# Mutating a nanobody against a bacterial nitroreductase domain-containing protein

Target sequence: MLEDAQRSPSNSNSQPWRVHIVSGAKREELSGALLRAAGEGRASLDFTFDPKYDGNADLMRNVKEQGYRYYETMGVDRDDYEARGRLVLRNYEFFGAPHVAFLFAPLIGDGVRVAADIGMYAQTFLLSLAAHGFGGVPQTALGLYADTVRESLGIPAERKLLFGISFGRPDEAAAANSFRTSRMPLEESVVLHS

Starting nanobody binder, numbered sequentially along the chain: EVQLVESGGGLVQPGGSLRLSCAASGRTLSLFSIGWFRQAPGKGRELVASINNILGREYYPDSVEGRFTISRDNAKRMVYLQMNSLRAEDTAVYYCAAIVLGDGYNFIAYWGQGTQVTVSS

Predicted structure:
């Protein structure tokens, strides 16, 4: 799986990704550290994150649909903020997955080229997981506590955390791996020119 | 949307006190935690006080424990930071920050613009 992902294309073949895989006792230790950081409010983001997408209505509709379907799947009322908050904390329990990949890169310029390269790596990894009977859940929520991840793993500050992927076999993965999102019709996002 | 506006910064002598205020508006009912961060020149942003709305805990790092106190006035939608026994190393831009539940299944961090606190003789 990692060998497949290592073949991902990148801008000028720069290969900016630096991946840390966490399992076993280290996974448990990191989960505890992340839950402590969340409870203490020790946020530490490496990248600007605007969850409202500058108010873009099309993007926000898709975001809301995903969130509402997840809460419905888990039997939690959208207006029950305490129950929702406890569900979101499951990101830091990795949804029960036995393995987590943390995707780091240097911050170069505005970060766009590097982030795109990391995205291509992540997608190749997810496809390889699926081909081998595994499932993975990409989690931007793990980037909210980047300092906690770096400290736990001994990672230098110049490596910036974009996101993580919790993964495992379906019978080892959290219930979130059974959750499926919808997709826009192809014609809403693709225009052909000839 | 959550909007945060800080006030109360200024110049103060060592050993003095300041009280910072953070006015919160918007969807404060979805609040997971709210707190104060500071950033000194050339340094990273560090948490100095927080309240977790779900877990009901206050937190202070060792560097400010016993000197700083966070408090809330829910009726006014205000969060305060009382800073006592101020030292030169407390000089920084202080930010109010809120972690709220997003419309998806995620937490969202909102930051204010910051207010300058300068501790100097």
């Amino acid at each position: 799986m990692l060998e497949d992902a290592q073949r991902s294309p990148s801008n000028s073949n720069s290969q900016p990704w630096r991946v840390h895989i966490v399992s076993g006792a280290k996974r448990e230790e990191l989960s505890g550290a992340l839950l402590r950081a969340a409870g203490e409010g020790r946020a530490s983001l490496d990248f600007t994150f605007d969850p409202k997408y500058d108010g873009n209505a099309d993007l926000m509709r898709n975001v809301k649909e995903q969130g509402y379907r997840y809460y419905e799947t888990m039997g939690v009322d959208r207006d029950d903020y305490e129950a929702r908050g406890r569900l979101v904390l499951r990101n830091y329990e990795f949804f029960g997955a036995p393995h987590v990949a943390f995707l780091f890169a240097p911050l170069i310029g505005d970060g766009v080229r590097v982030a795109a390269d990391i995205g291509m790596y992540a997608q190749t990894f997810l496809l390889s997981l699926a081909a081998h009977g595994f499932g993975g859940v990409p989690q931007t929520a793990l980037g909210l506590y980047a300092d906690t991840v770096r400290e736990s793993l001994g990672i230098p500050a110049e490596r910036k955390l974009l996101f993580g992927i919790s993964f495992g076999r379906p019978d080892e993965a959290a219930a979130a791996n059974s959750f499926r999102t919808s997709r826009m019709p192809l014609e809403e996002s693709v225009v052909l020119h000839s | 949307e959550v909007q945060l506006v800080e006030s109360g910064g200024g110049l103060v002598q060592p050993g003095g006190s300041l009280r910072l205020s953070c006015a919160a508006s918007g969807r404060t009912l979805s609040l997971f935690s709210i707190g104060w961060f500071r950033q000194a020149p050339g340094k990273g942003r560090e948490l100095v006080a927080s309240i977790n709305n779900i877990l009901g805990r206050e937190y202070y790092p060792d560097s400010v424990e016993g000197r700083f106190t966070i408090s809330r006035d829910n009726a006014k939608r205000m969060v305060y930071l009382q800073m006592n026994s101020l030292r030169a190393e407390d000089t920084a831009v202080y930010y109010c920050a809120a972690i709220v539940l997003g419309d998806g299944y995620n937490f969202i961090a909102y930051w204010g613009q910051g207010t300058q606190v300068t501790v100097s003789s």

Every complex described here is a computed model, and every binding outcome is a prediction rather than a measurement.

## Phe32→Leu and Gly102→Ala

Problem: The starting binder is the first reference. Its Phe32, in CDR1, rests against target Leu89, while the backbone of Gly102, in CDR3, hydrogen-bonds to target Arg84. How do these mutations fare?

Solution: The candidate scores far below the reference, with no reliable binding pose. Lost aromatic packing or a constrained loop could be responsible, but the pair cannot separate them.

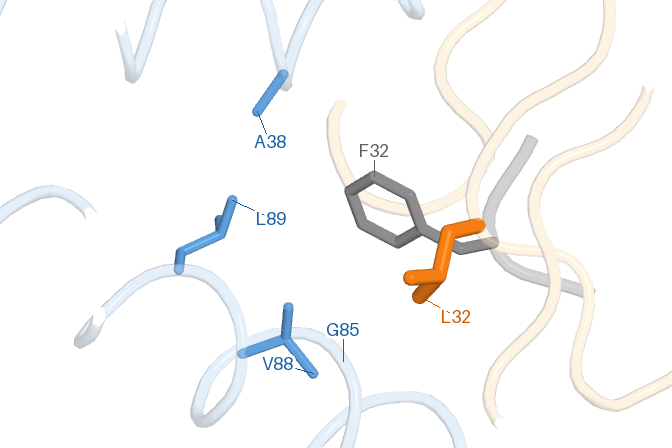
Phe32→Leu near target Val88 and Leu89, with the old side chain gray, the new one orange and target residues blue. Dashes in these pictures mark polar contacts in a single prediction; the text goes by what most predictions agree on, which may be fewer bonds.

## Leu29→Glu and Ile99→Val

Problem: Binder Leu29 (CDR1) contacts target Tyr81, and Ile99 (CDR3) grazes target Ala43 and Tyr145. What happens when one gains a charge and the other shrinks?

Solution: The pair is predicted to be neutral and is not kept. Glu29 still meets Tyr81 and Val99 reaches target Leu144, suggesting some tolerance at both positions.

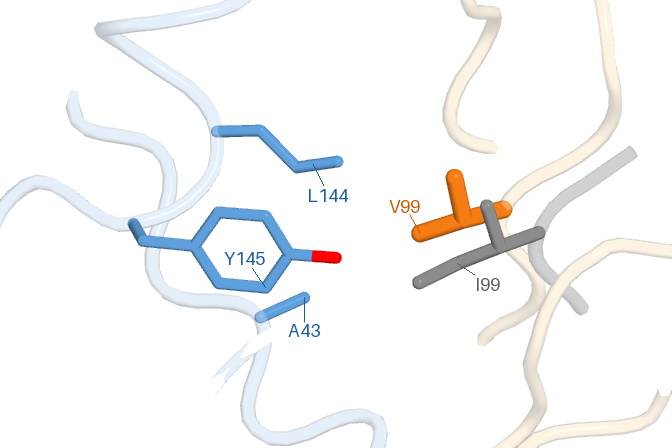
Ile99→Val beside target Ala43, Leu144 and Tyr145.

## Ser33→Asp and Leu101→Arg

Problem: Binder Ser33 (CDR1) brushes target Gly41. Leu101 (CDR3) lies along a target helix, against Tyr81, Arg84, Gly85 and Val88. Do charges suit these sites?

Solution: A large loss is predicted, and the binder's placement becomes uncertain. Arginine may be repelled by target Arg84, though aspartate could also contribute.

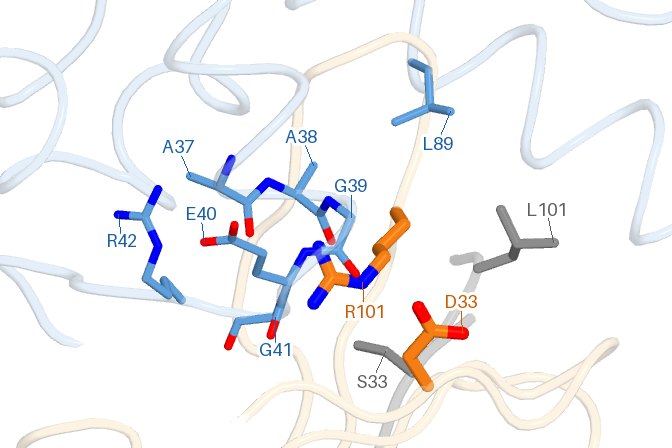
Ser33→Asp and Leu101→Arg overlaid on the reference pose, with target Ala37 through Arg42 and Leu89.

## Phe32→Arg and Tyr59→Met

Problem: Binder Phe32 touches target Leu89, and Tyr59 (CDR2) lies against target Glu40 and Arg42. What follows when flexible chains replace both rings?

Solution: The mutations are expected to hurt badly. No convincing complex emerges, perhaps because one or both sites need a flat packing surface.

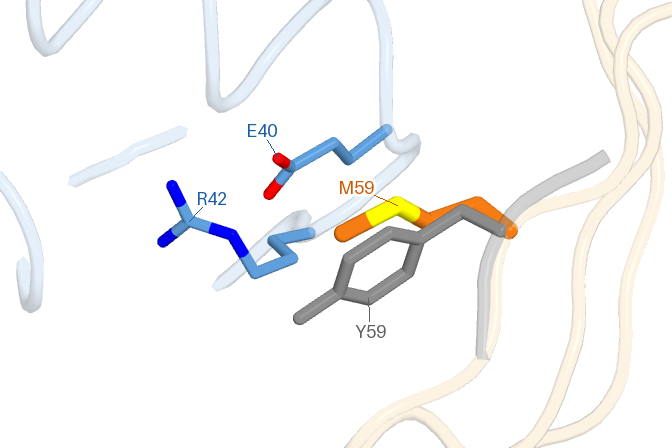
Tyr59→Met overlaid on the reference pose, beside target Glu40 and Arg42.

## Tyr59→Leu and Gly104→Ser

Problem: Binder Tyr59 meets target Glu40 and Arg42, while the backbone of Gly104 (CDR3) hydrogen-bonds to target Tyr71. How do leucine and serine compare?

Solution: Together they score far below the reference and give no dependable pose. Leucine lacks tyrosine's ring and hydroxyl, and serine may crowd the loop; either could matter.

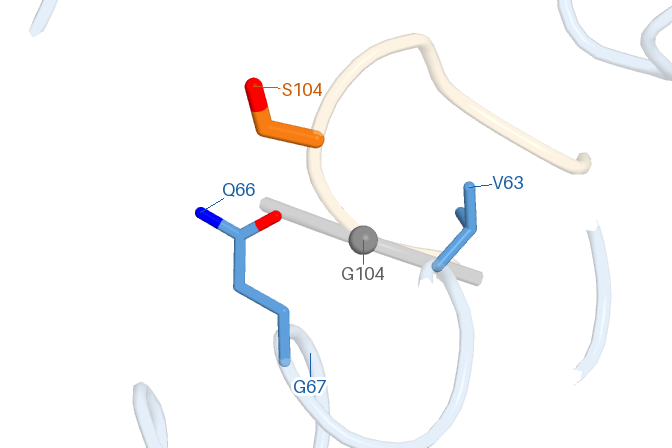
Gly104→Ser near target Val63, Gln66 and Gly67.

## Tyr59→Asp

Problem: Binder Tyr59 contacts both an acid and a base, target Glu40 and Arg42. What does aspartate alone do here?

Solution: It is predicted to be strongly deleterious, leaving the pose unresolved. This mutation isolates position 59, and the methionine and leucine candidates fit the same inference: tyrosine's broad ring probably supports this contact.

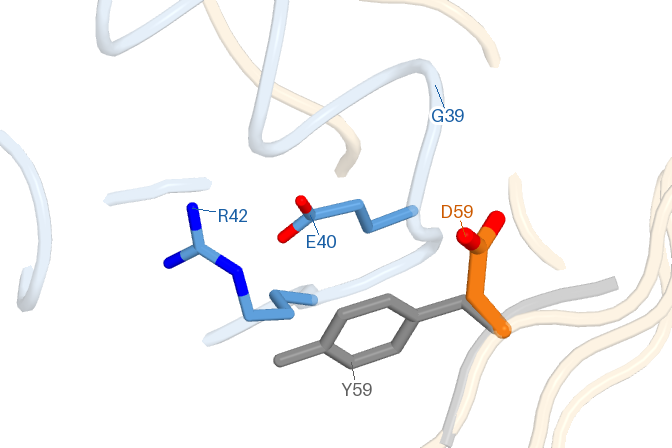
Tyr59→Asp overlaid on the reference pose, with target Gly39, Glu40 and Arg42.

## Ile99→Leu and Leu101→Glu

Problem: Binder Ile99 lightly contacts target Ala43 and Tyr145, while Leu101 covers target Tyr81, Arg84, Gly85 and Val88. How does a pair that puts an acid near Arg84 perform?

Solution: The predicted loss is large, with no trustworthy pose. Both charges at 101 have now accompanied losses, suggesting a nonpolar preference, although neither was tested alone.

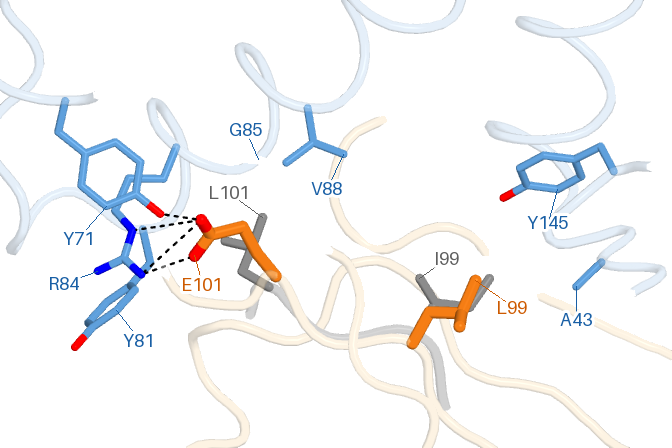
Ile99→Leu and Leu101→Glu with target Ala43, Tyr81, Arg84, Val88 and Tyr145.

## Asn52→Tyr

Problem: Binder Asn52 (CDR2) hydrogen-bonds to the backbone of target Gly39. What is the effect of an aromatic replacement?

Solution: Tyrosine is expected to hurt greatly. The model finds no settled arrangement, plausibly because a bulky ring cannot reproduce a short amide's bond to the backbone.

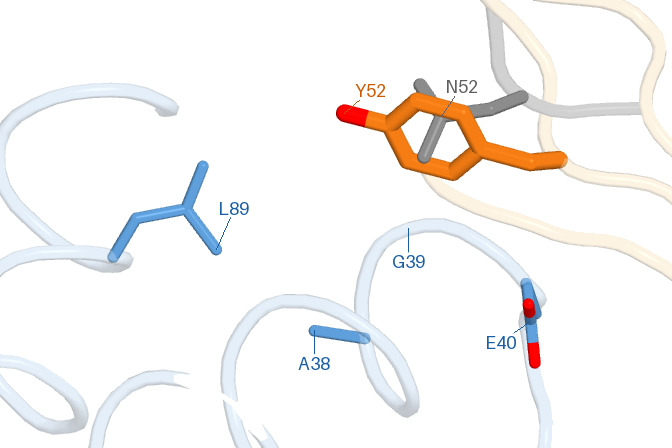
Asn52→Tyr near target Ala38, Gly39, Glu40 and Leu89.

## Arg27→His and Leu29→Arg

Problem: In the binder's CDR1, Arg27 has no consistent target contact, and Leu29 leans on target Tyr81. What comes of mutating both?

Solution: The pair is predicted to be beneficial and becomes the reference. Arg29 keeps the Tyr81 contact, possibly favored by attraction between its charge and the ring, though His27 may share the credit. Binder Arg57 and Ala109 gain contacts with target Gly39 and Leu45, respectively, while binder Asp103 loses its packing against target Lys64.

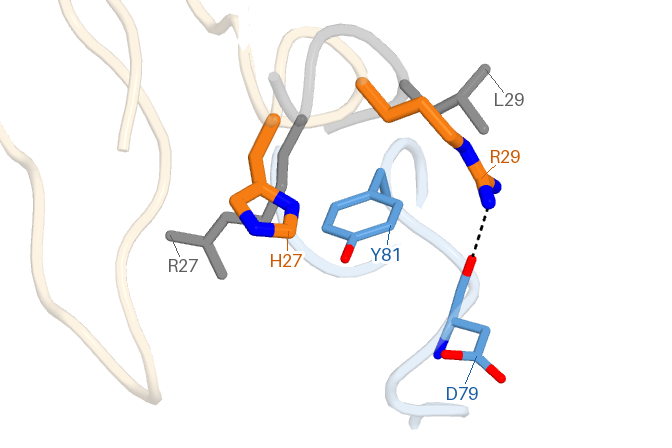
Arg27→His and Leu29→Arg beside target Asp79 and Tyr81.

## Asn52→Asp

Problem: In this reference, binder Asn52 hydrogen-bonds to the backbone of target Ala38 and touches Gly39. How does an acid of similar shape fare?

Solution: It scores far below the reference, without a credible pose. Aspartate lacks the amide's hydrogen-bond donor, so this result and the tyrosine one suggest that the site needs a compact donor.

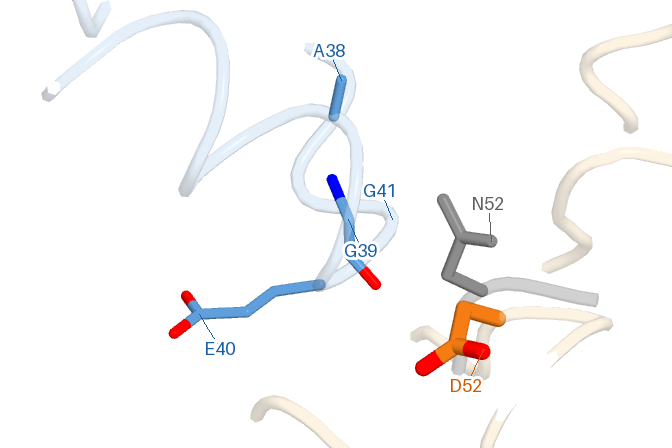
Asn52→Asp beside target Ala38 through Gly41.

## Arg29→Phe and Gly102→Asn

Problem: Binder Arg29 sits against target Tyr81, and the Gly102 backbone bonds to target Arg84. What do a ring and an amide bring?

Solution: They bring a large predicted loss and an ill-defined complex. Asparagine may crowd CDR3, but removing Arg29 could matter too.

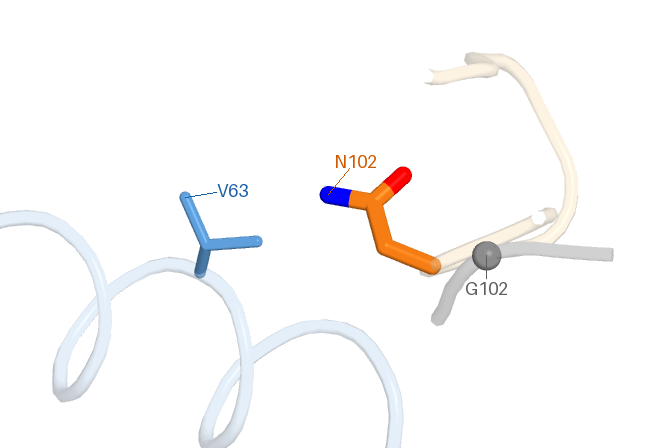
Gly102→Asn near target Val63.

## Asp103→Tyr and Ile108→Val

Problem: In CDR3, binder Asp103 only skims target Val63, Lys64, Gly67, Tyr71 and Arg84, while Ile108 contacts target Pro51. What if the first grows and the second shrinks?

Solution: The candidate scores above the reference and replaces it. Tyr103 lies against target Met60, Val63, Lys64 and Tyr68, and its backbone bonds to Gln66; Val108 retains target Pro51. Elsewhere, binder Asn52 regains its bond to target Gly39, while binder Phe32 and Arg57 shed contacts. Fuller coverage of the helix plausibly explains the gain, though neither mutation is isolated.

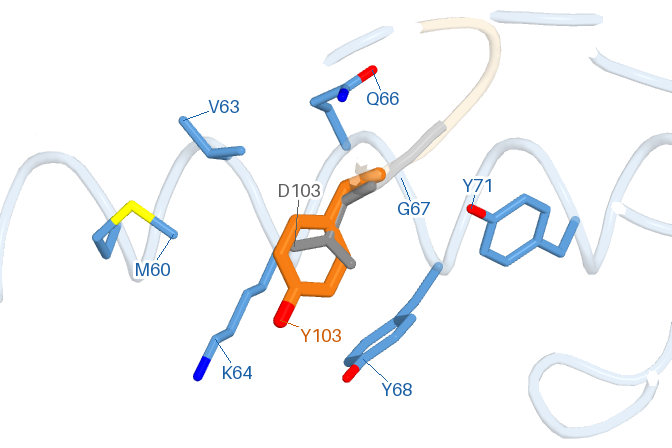
Asp103→Tyr with target Met60, Val63, Lys64, Gln66 and Tyr68.

## Phe107→Leu

Problem: Binder Phe107 (CDR3) occupies a hydrophobic patch formed by target Val88, Leu89, Tyr92 and Leu144. How does a smaller nonpolar residue compare?

Solution: Leucine is expected to help and joins the reference. It keeps all those partners except Leu89, while hydrogen bonds from binder Asn52 to target Gly39 and binder Tyr103 to target Gln66 disappear. Leucine may fit more comfortably, but the contacts do not explain the gain.

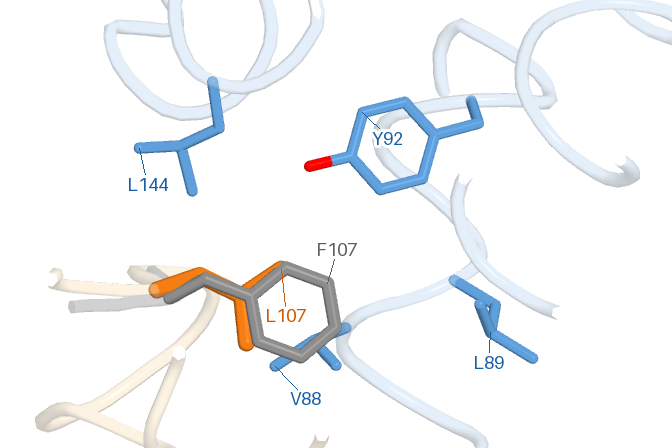
Phe107→Leu among target Val88, Leu89, Tyr92 and Leu144.

## Leu101→Met and Gly102→Ser

Problem: Binder Leu101 contacts target Tyr81, Arg84, Gly85 and Val88, and the Gly102 backbone now bonds to target Tyr71 and Arg84. What do methionine and serine change?

Solution: The predicted effect is neutral, so the reference stands. Met101 keeps all but Gly85, and Ser102 preserves both bonds. Methionine probably supplies similar nonpolar packing, and glycine is evidently not essential at 102 in this setting.

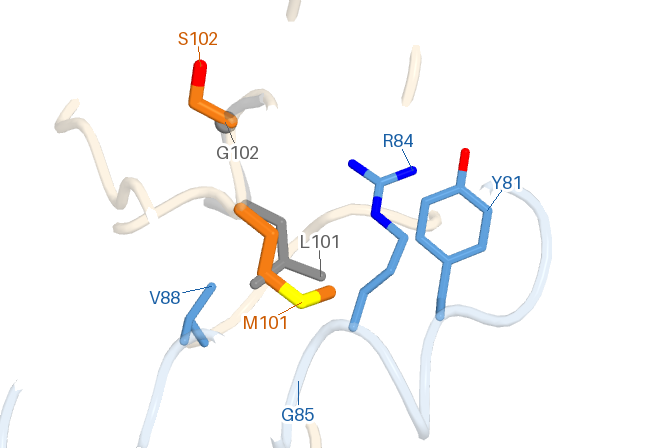
Leu101→Met and Gly102→Ser with target Tyr81, Arg84, Gly85 and Val88.

## Ile54→Phe

Problem: Binder Ile54 (CDR2) touches target Glu82 in the starting design but has no persistent partner in the reference. Does a larger side chain make a difference?

Solution: The candidate scores about level and is set aside. Phe54 only grazes target Glu82 and Gly85, probably too lightly to matter.

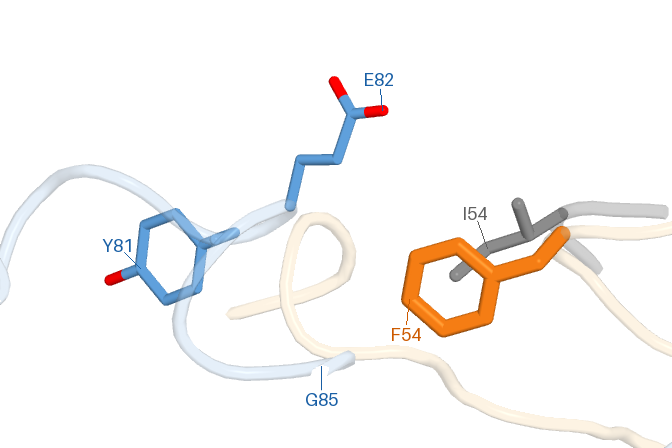
Ile54→Phe near target Tyr81, Glu82 and Gly85.

## Tyr105→Ala

Problem: Binder Tyr105 (CDR3) nestles against target Tyr70, Phe95 and Val137. Its backbone bonds to target Asn91, and its side chain to the backbone of target Pro138. What happens without the ring?

Solution: Alanine is predicted to be neutral and is not carried forward. It retains Tyr70, Phe95 and the Asn91 bond, but loses Val137 and Pro138. New contacts from binder Phe32 to target Val88 and binder Arg57 to target Gly39 may compensate.

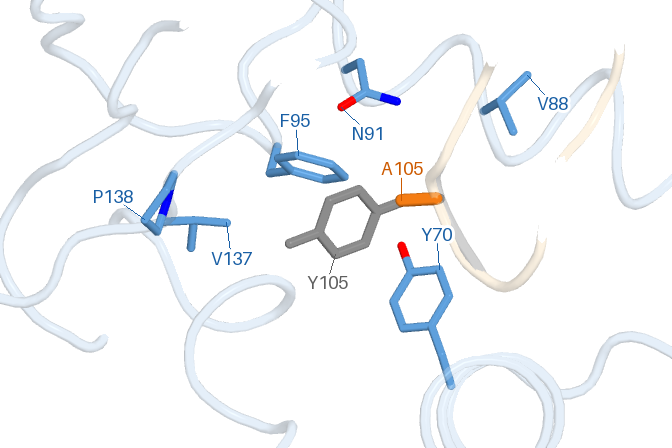
Tyr105→Ala with target Tyr70, Asn91, Phe95, Val137 and Pro138.

## What the predictions favor

The best design carries Arg27→His, Leu29→Arg, Asp103→Tyr, Phe107→Leu and Ile108→Val. It scores far above the start, and its interface is modelled with confidence.

Final sequence: EVQLVESGGGLVQPGGSLRLSCAASGHTRSLFSIGWFRQAPGKGRELVASINNILGREYYPDSVEGRFTISRDNAKRMVYLQMNSLRAEDTAVYYCAAIVLGYGYNLVAYWGQGTQVTVSS

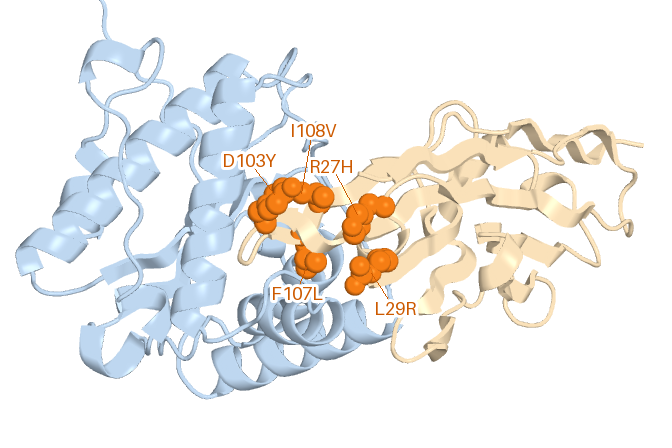
The final complex, with the target pale blue, the binder pale orange and mutated side chains as orange spheres.

The predictions favor a CDR3 that covers the target's helices with uncharged side chains: leucine or methionine at binder position 101, tyrosine at 103 (tested with Val108), and leucine over phenylalanine at 107. Small residues at 102 and 104 supply backbone hydrogen bonds, with glycine the safest choice. In CDR1, the favored His27 and Arg29 pair gathers around target Tyr81, to which His27 hydrogen-bonds in the final model.

In CDR2, the models favor keeping Asn52's compact amide and Tyr59's ring against the target stretch from Ala38 to Arg42. Replacing either is best avoided. Paired mutations also caution, less directly, against charging binder position 101 or replacing Phe32, whereas positions 54 and 105 appear more forgiving.